User: An aspartate lies in a loop of a bacterial RNA ligase domain-containing protein, at a site it shares with several lysines. What makes a 64-residue minibinder suit this surface?

Target: MKKMPTLFVREFEANHKIIIHNEVTSSCEWVLNGDGIATEKIDGACCAIFDGRYWRRYDAKRGKPIPENAVLCQPEADAVTGHLPCWVPVTTNPADKWYLEALQNSNISLTDDGTYEAVGPHFQSNPYNHDKDIIVKHGSIILDLPDRSFEGIREFLNTHYIEGIVFHRGNGEMCKIKRSDFGFPWMNSKR

Starting binder: MNERFAIYVKNFLFKHGLTTTKEVKDYLKEDITEDEIEKFMDYSGLDFEKAKKLAVKYFEEDMQ

Structure prediction before any mutation:
Amino acid sequence: MKKMPTLFVREFEANHKIIIHNEVTSSCEWVLNGDGIATEKIDGACCAIFDGRYWRRYDAKRGKPIPENAVLCQPEADAVTGHLPCWVPVTTNPADKWYLEALQNSNISLTDDGTYEAVGPHFQSNPYNHDKDIIVKHGSIILDLPDRSFEGIREFLNTHYIEGIVFHRGNGEMCKIKRSDFGFPWMNSKR
Amino acid sequence: MNERFAIYVKNFLFKHGLTTTKEVKDYLKEDITEDEIEKFMDYSGLDFEKAKKLAVKYFEEDMQ
Repeated sequence: MKKMPTLFVREFEANHKIIIHNEVTSSCEWVLNGDGIATEKIDGACCAIFDGRYWRRYDAKRGKPIPENAVLCQPEADAVTGHLPCWVPVTTNPADKWYLEALQNSNISLTDDGTYEAVGPHFQSNPYNHDKDIIVKHGSIILDLPDRSFEGIREFLNTHYIEGIVFHRGNGEMCKIKRSDFGFPWMNSKR
Repeated sequence: MNERFAIYVKNFLFKHGLTTTKEVKDYLKEDITEDEIEKFMDYSGLDFEKAKKLAVKYFEEDMQ
């Protein structure tokens, strides 16, 4: 899965502060024109099913070897970050056990091609407080977002405790917007 | 122990294939992206410099 742009322009300041502007990113104008479906951005670990196999994300740094069995998400490392995102097979290696359990608990067929988010006790910070690991298909949680303006999205994220929104155009194009882009807390020091 | 952040750190290191202290410190110093820094701060509840130190501490504890 390629790196996904953010819907509105972000400015990065000292100490890693993000300032978001009411200016749509040029590759995301289709969202403001009403195209695509708004879905919940699920906070977990990216994985995929394709070619009859189950894959996890592996983001190699530029110049580091990539695993022989990797499938590249893009032909070259990102010009800005130097990272080369890949799919690597989920194996029976103990290091992969949490991914395997998430698939098994979800009863999802290896023919159900797509990208997924692994969530639960062993993934990210378990923001959903699941009792067991599962995978959730990207785009499967559709949001009722009637106002796609900057202020409409800000208000939606202020009143709905989700990580963010992913817009799916249906042709593979996607863009995202997070509650943290607006300065609203997500999973931080409240505990 | 910040258990939520510790879980994230394990996932983060696994995603990037970071297996030695040198690799971890170098990545956090030179290669970490702004989106990843946001996650560090969100999950730890700390500023990045403190979150970075805590992540290295958790990695080294997990190596034992």

Expert: We can follow rounds of binder replacements, each compared with the parent sequence, the best design so far. All structures and binding outcomes here are computed predictions, not measurements.

User: Binder Tyr43, in helix 3, hydrogen-bonds to target Asp43 and rests against Ser125 and Met187; loop residue Gly45 grazes Asn188. True or false: Y43N/G45A strengthens binding.

Expert: False; predicted binding is far weaker, with no reliable pose. Asparagine may be too short to replace the ring, though alanine could also strain the loop.

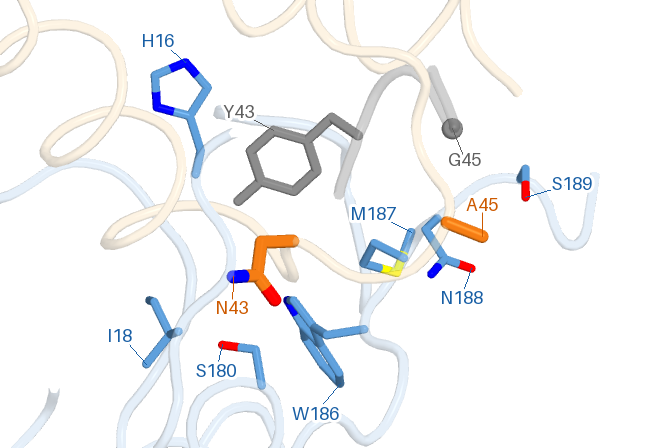
Y43N/G45A near target Trp186, Met187 and Asn188, with old side chains gray, new ones orange and target residues blue. These views use one predicted model apiece and draw its polar contacts as dashes; the text counts only contacts that most of the models share.

User: Binder Asn11, in helix 1, bonds to the backbone of target His122 and Gln124; Asp42 pairs backbones with Asn188. Claim: N11M/D42M and the parent sequence bind about equally. True or false?

Expert: True, as modelled. Met11 lies against target Trp98, Tyr99 and Phe123, and Met42 against Ser180 and Trp186. Nonpolar contact may offset the lost hydrogen bonds.

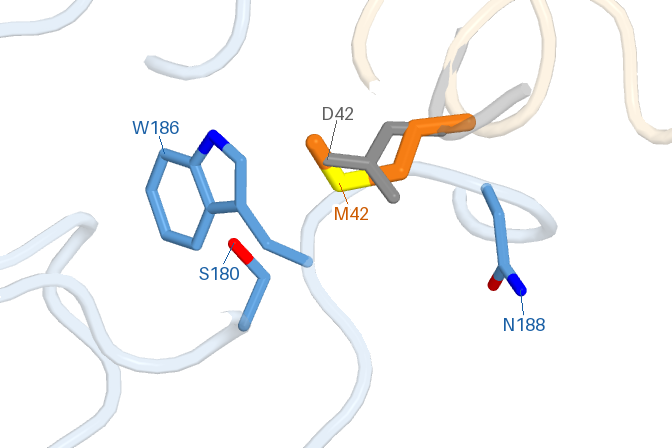
D42M with target Ser180, Trp186 and Asn188.

User: Binder Glu34 touches target Phe12, while Asp35 forms salt bridges with Arg10 and Lys176. If we make E34R/D35Q, do we lose affinity?

Expert: Yes, predicted affinity falls steeply, and no dependable pose emerges. Removing acids and adding arginine probably suits this positive patch poorly.

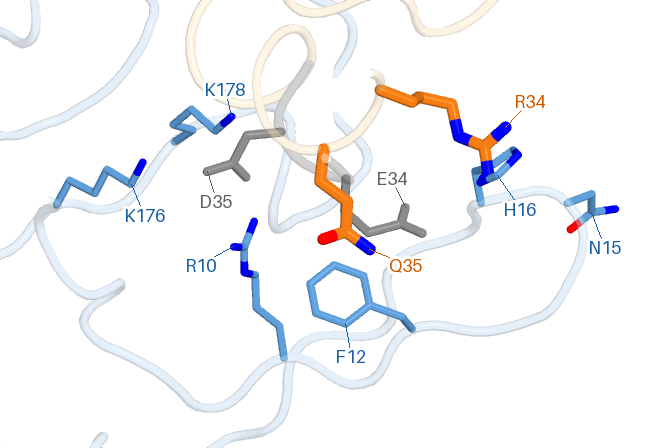
E34R/D35Q near target Arg10, Phe12 and Lys176.

User: Binder Glu38 pairs with target Arg10 and Lys178, Lys39 with Asp43 and Glu163, and Asp42 with Asn188's backbone. Say whether E38R/K39L/D42L hurts or helps.

Expert: It hurts predicted binding badly, leaving the pose uncertain. Reversing one charge and removing others likely breaks the match between helix 3 and the target.

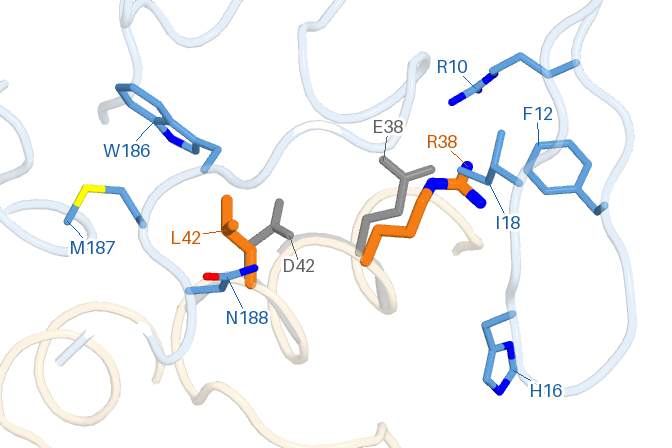
E38R and D42L near target Arg10, Ile18 and Asn188.

User: Binder Arg4 hydrogen-bonds to target Ser125, Asn126 and Asn129; Asn11 and Asp42 keep their backbone partners. Does R4D/N11D/D42E strengthen binding?

Expert: No, predicted binding weakens. Asp4 merely touches target Ser125 and Lys190, Asp11 switches to Tyr99, and Glu42 bonds to Ser180 but approaches Glu163. Losing hydrogen-bond donors from helix 1 may contribute.

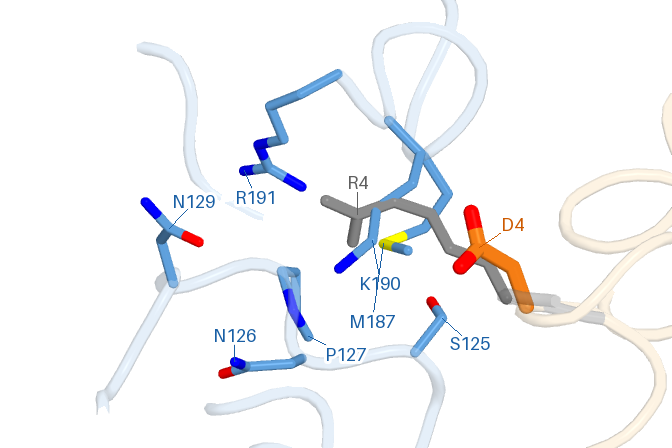
R4D with target Ser125, Asn126, Asn129 and Lys190.

User: Binder Tyr8 rests on target Gln124, Asn11 bonds to that loop, and Glu23 pairs with Lys64. How should Y8E/N11R/E23Y rank against the parent sequence?

Expert: Far below it in predicted binding, without a trustworthy pose. Arginine may crowd the loop, but all three replacements disturb existing contacts.

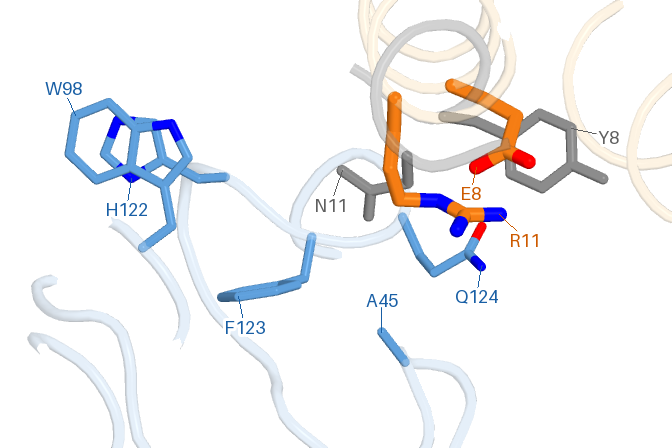
Y8E and N11R near target His122, Phe123 and Gln124.

User: Binder Phe14 lies against target Arg56, Ala95 and Tyr99; Glu38 bridges Arg10 and Lys178. True or false: F14Y/E38D strengthens binding.

Expert: True, predicted binding improves, and this becomes the parent sequence. Tyr14 keeps the ring's contacts and adds hydrogen bonds to target Arg56 and Asp96, while Asp38 turns to Ser180 and Arg191. Either could explain the gain.

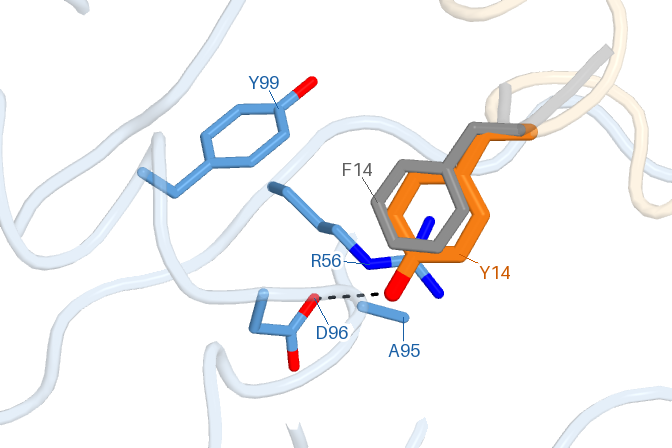
F14Y with target Arg56, Ala95, Asp96 and Tyr99.

User: Binder Arg4 now only rests on target Ser125 and Met187, Tyr14 bonds to Arg56 and Asp96, and Met41 touches His16. Claim: R4K/Y14E/M41I binds about as well as the parent sequence. True or false?

Expert: False; it is predicted to bind better, so all three carry forward. The pose shifts: Lys4 bonds to target Ser125, Asn126 and Asn129, Glu14 bonds to Trp98, and Ile41 only brushes Asn15 and His16. The reseating may matter more than any single replacement.

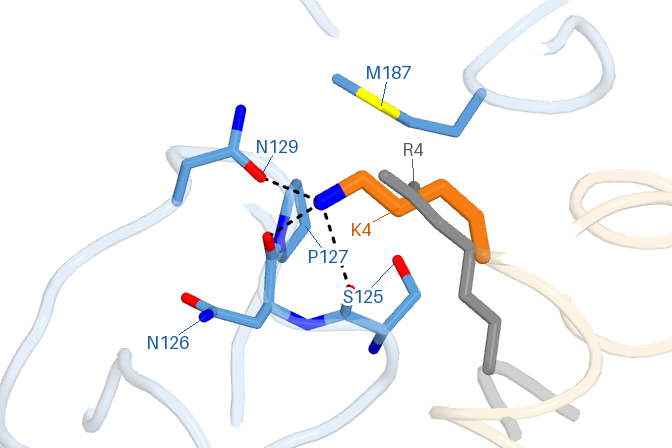
R4K with target Ser125, Asn126, Asn129 and Met187.

User: Binder Asn11 now bonds to the backbone of target Pro121 and Gln124; Ile41 skims Asn15 and His16. If we make N11Q/I41L, do we lose affinity?

Expert: Yes, the predicted loss is large. Gln11 bonds to target His122 and Gln124, Leu41 meets Arg191, and Lys4 leaves Asn126 and Met187. These modest changes apparently unseat the parent's pose.

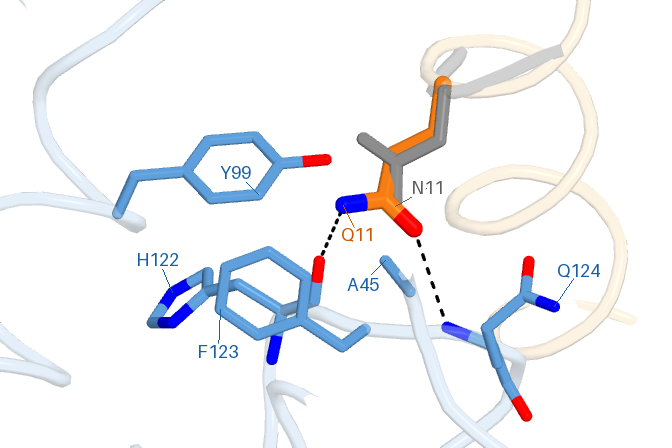
N11Q with target His122, Phe123 and Gln124.

User: Binder Lys4 bonds to the target's Ser125 loop, and Asp31, in helix 2, pairs with Lys61. Say whether K4Y/D31S hurts or helps.

Expert: Neither, by prediction. Tyr4 lies against target Ser125, Pro127 and Met187 and still bonds to Asn129, while Ser31 hardly reaches Lys61. Ring contact may compensate for the lost polar interactions.

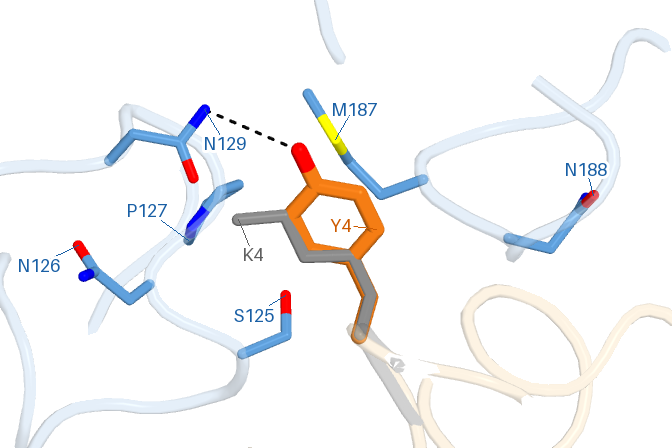
K4Y with target Ser125, Pro127, Asn129 and Met187.

User: Binder Lys15 has no lasting contact, Asp38 now pairs with target Lys178, and Tyr43 bonds to Asp43. Does K15I/D38Q/Y43L strengthen binding?

Expert: No, modelled binding is much weaker and the pose moves. Ile15 meets target Asp59, Gln38 touches Ile18, and Leu43 retains Ser125 and Met187. Losing the salt bridge and the tyrosine's hydrogen bond is a plausible cause.

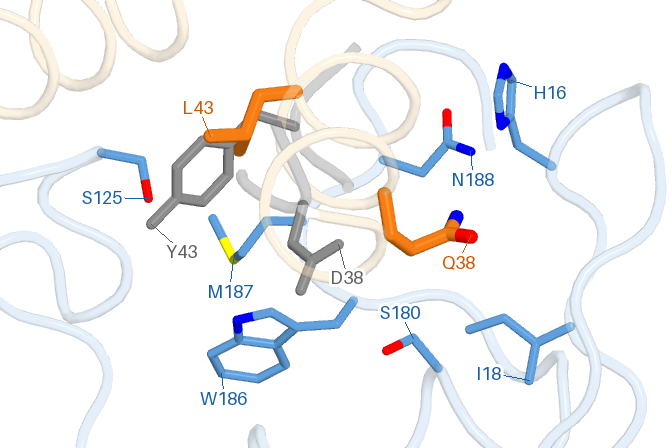
D38Q and Y43L with target Ile18, Ser125 and Met187.

User: Binder Asp35 now sits near target Asp59, a like charge; loop residue Asp47 grazes Asn15. How should D35Y/D47G rank?

Expert: Level with the parent sequence in predicted binding. Tyr35 bonds to target Gln124, and Gly47 makes no lasting contact. Neither acid seems essential in this pose.

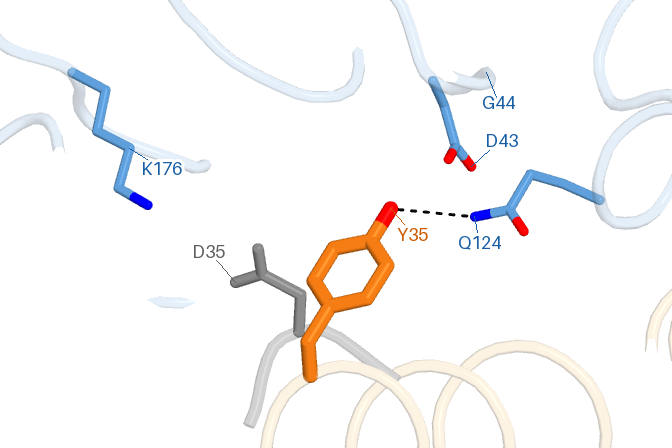
D35Y with target Asp43, Gln124 and Lys176.

User: Binder Asp31 pairs with target Lys61; Tyr43 bonds to Asp43 and touches Gln124, Ser125 and Met187. True or false: D31L/Y43Q strengthens binding.

Expert: False; predicted binding drops sharply, with no settled pose. Since an earlier variant tolerates serine at 31, losing Tyr43 is the likelier cause.

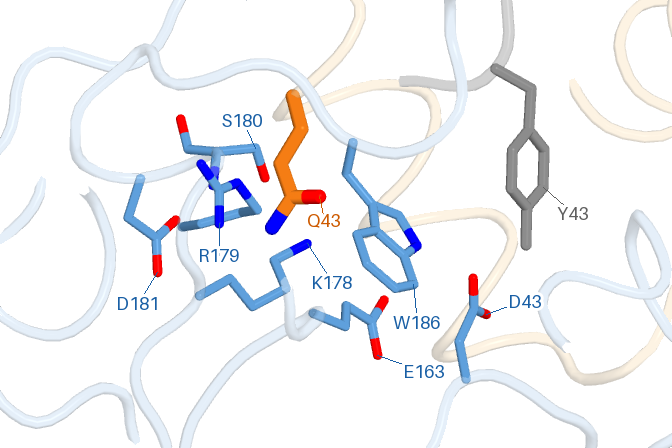
Y43Q near target Asp43, Glu163 and Trp186.

User: Binder Glu14 bonds to target Trp98, and Phe48, in helix 4, rests on His16. Claim: E14M/F48H binds about as well as the parent sequence. True or false?

Expert: False; it is predicted to bind far worse. Met14 moves to target Arg56, Ala95 and Tyr99, His48 to Asn15, and Lys4 leaves Asn126 and Met187. Either original residue may help hold the parent's pose.

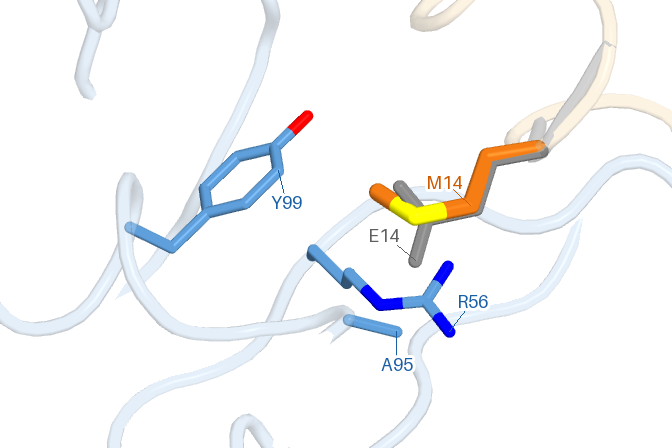
E14M with target Arg56, Ala95 and Tyr99.

User: Binder Lys39 bridges target Asp43 and Glu163 but lies near Lys41; Asp42 bonds to Ser180 and Asn188, close to Glu163. If we make K39H/D42A, do we lose affinity?

Expert: No, predicted affinity is kept. His39 bonds to target Asp43, Gln124 and Glu163, and Ala42 retains the backbone bond to Asn188. Reduced repulsion may balance the lost salt bridges.

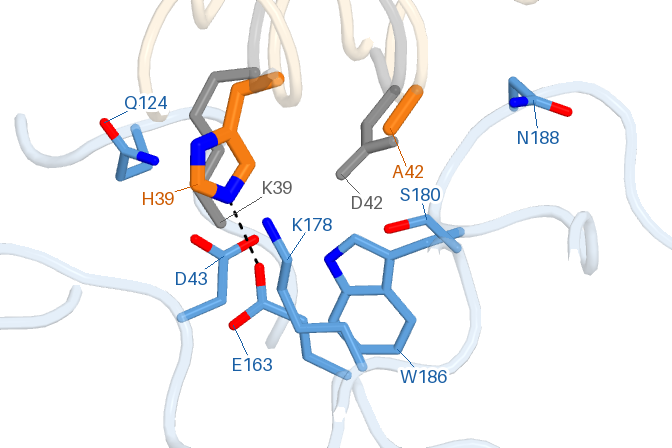
K39H/D42A with target Asp43, Gln124, Glu163 and Asn188.

User: Binder Asp38 pairs with target Lys178, and Asp42 bonds to Ser180 and Asn188. Say whether D38E/D42P hurts or helps.

Expert: It hurts predicted binding greatly. Glu38 keeps target Lys178 and adds Ile18 and Ser180, but Pro42 only touches Ser189, and the pose shifts. Proline, lacking a backbone NH, probably distorts helix 3.

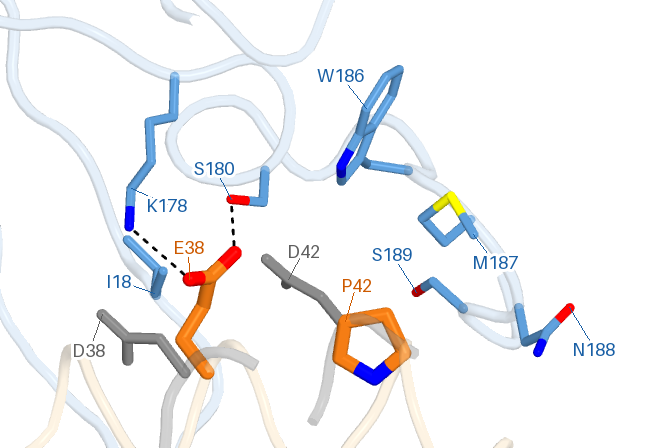
D38E/D42P with target Ile18, Lys178, Ser180 and Ser189.

User: Binder Tyr43 bonds to target Asp43 beside Met187, and Asp47 skims Asn15. Does Y43W/D47Q strengthen binding?

Expert: No, predicted binding is far weaker, with no credible pose. An earlier variant tolerates glycine at 47, so suspicion falls on tryptophan, which is bulkier and lacks tyrosine's hydroxyl.

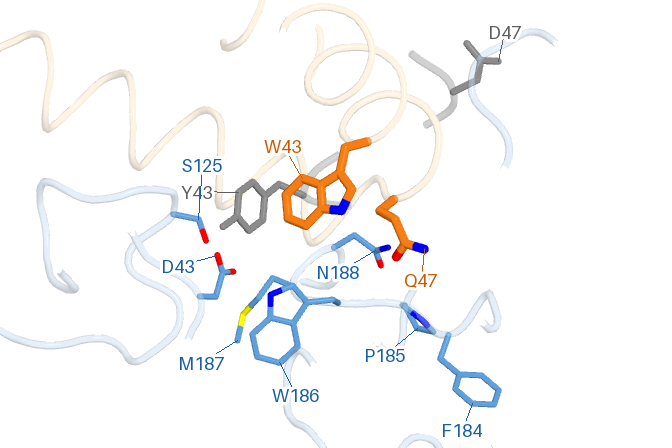
Y43W near target Asp43, Ser125 and Met187.

User: Binder Asp38 pairs with target Lys178; Tyr58, in helix 4, makes no lasting target contact. How should D38E/Y58F rank?

Expert: Above the parent sequence in predicted binding, so both are kept. Glu38 reaches target Arg10 as well as Lys178 and touches Ile18, despite nearby Asp181. Its extra length plausibly helps; Phe58 stays off the interface, so contacts cannot explain any contribution from it.

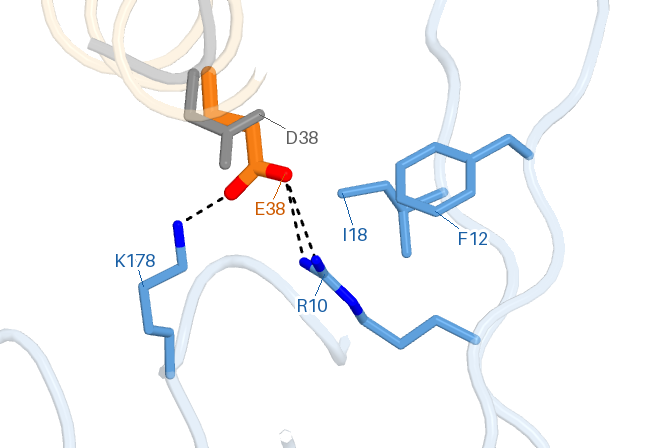
D38E with target Arg10, Phe12, Ile18 and Lys178.

User: Which design is best overall, and what does this target want?

Expert: That last variant, predicted to bind far better than the start, with a confident interface. It carries R4K/F14E/M41I/Y58F, with position 38 back to glutamate.

Final binder: MNEKFAIYVKNFLEKHGLTTTKEVKDYLKEDITEDEIEKFIDYSGLDFEKAKKLAVKFFEEDMQ

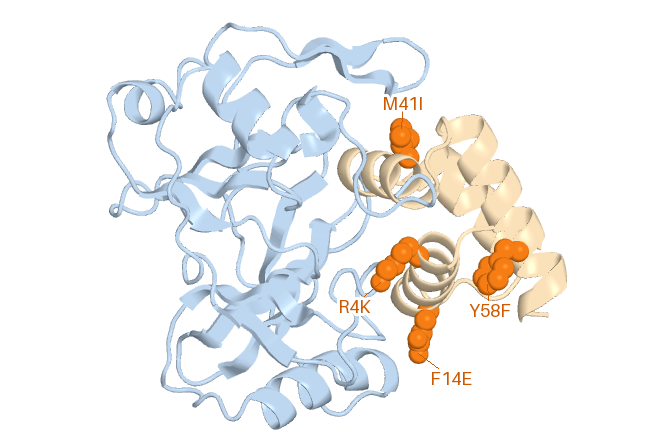
The final complex, with target pale blue, binder pale orange and side chains that differ from the start as orange spheres.

Expert: The predictions favor an interface carried by binder helices 1 and 3, though grouped replacements leave individual credit uncertain. Helix 1 suits lysine or tyrosine at 4 beside target Ser125, asparagine at 11 against the Pro121–Gln124 backbone, and glutamate at 14 facing Trp98. Helix 3 suits an acid at 38 for target Arg10 and Lys178, lysine or histidine at 39 for Asp43 and Glu163, and tyrosine at 43; every variant replacing that tyrosine fares far worse. Phe48 against target His16 also looks worth keeping, while binder positions 31, 35 and 47 allow some change.

The predictions discourage proline within helix 3, positive charge facing target Arg10, and charged residues or glutamine at binder position 11.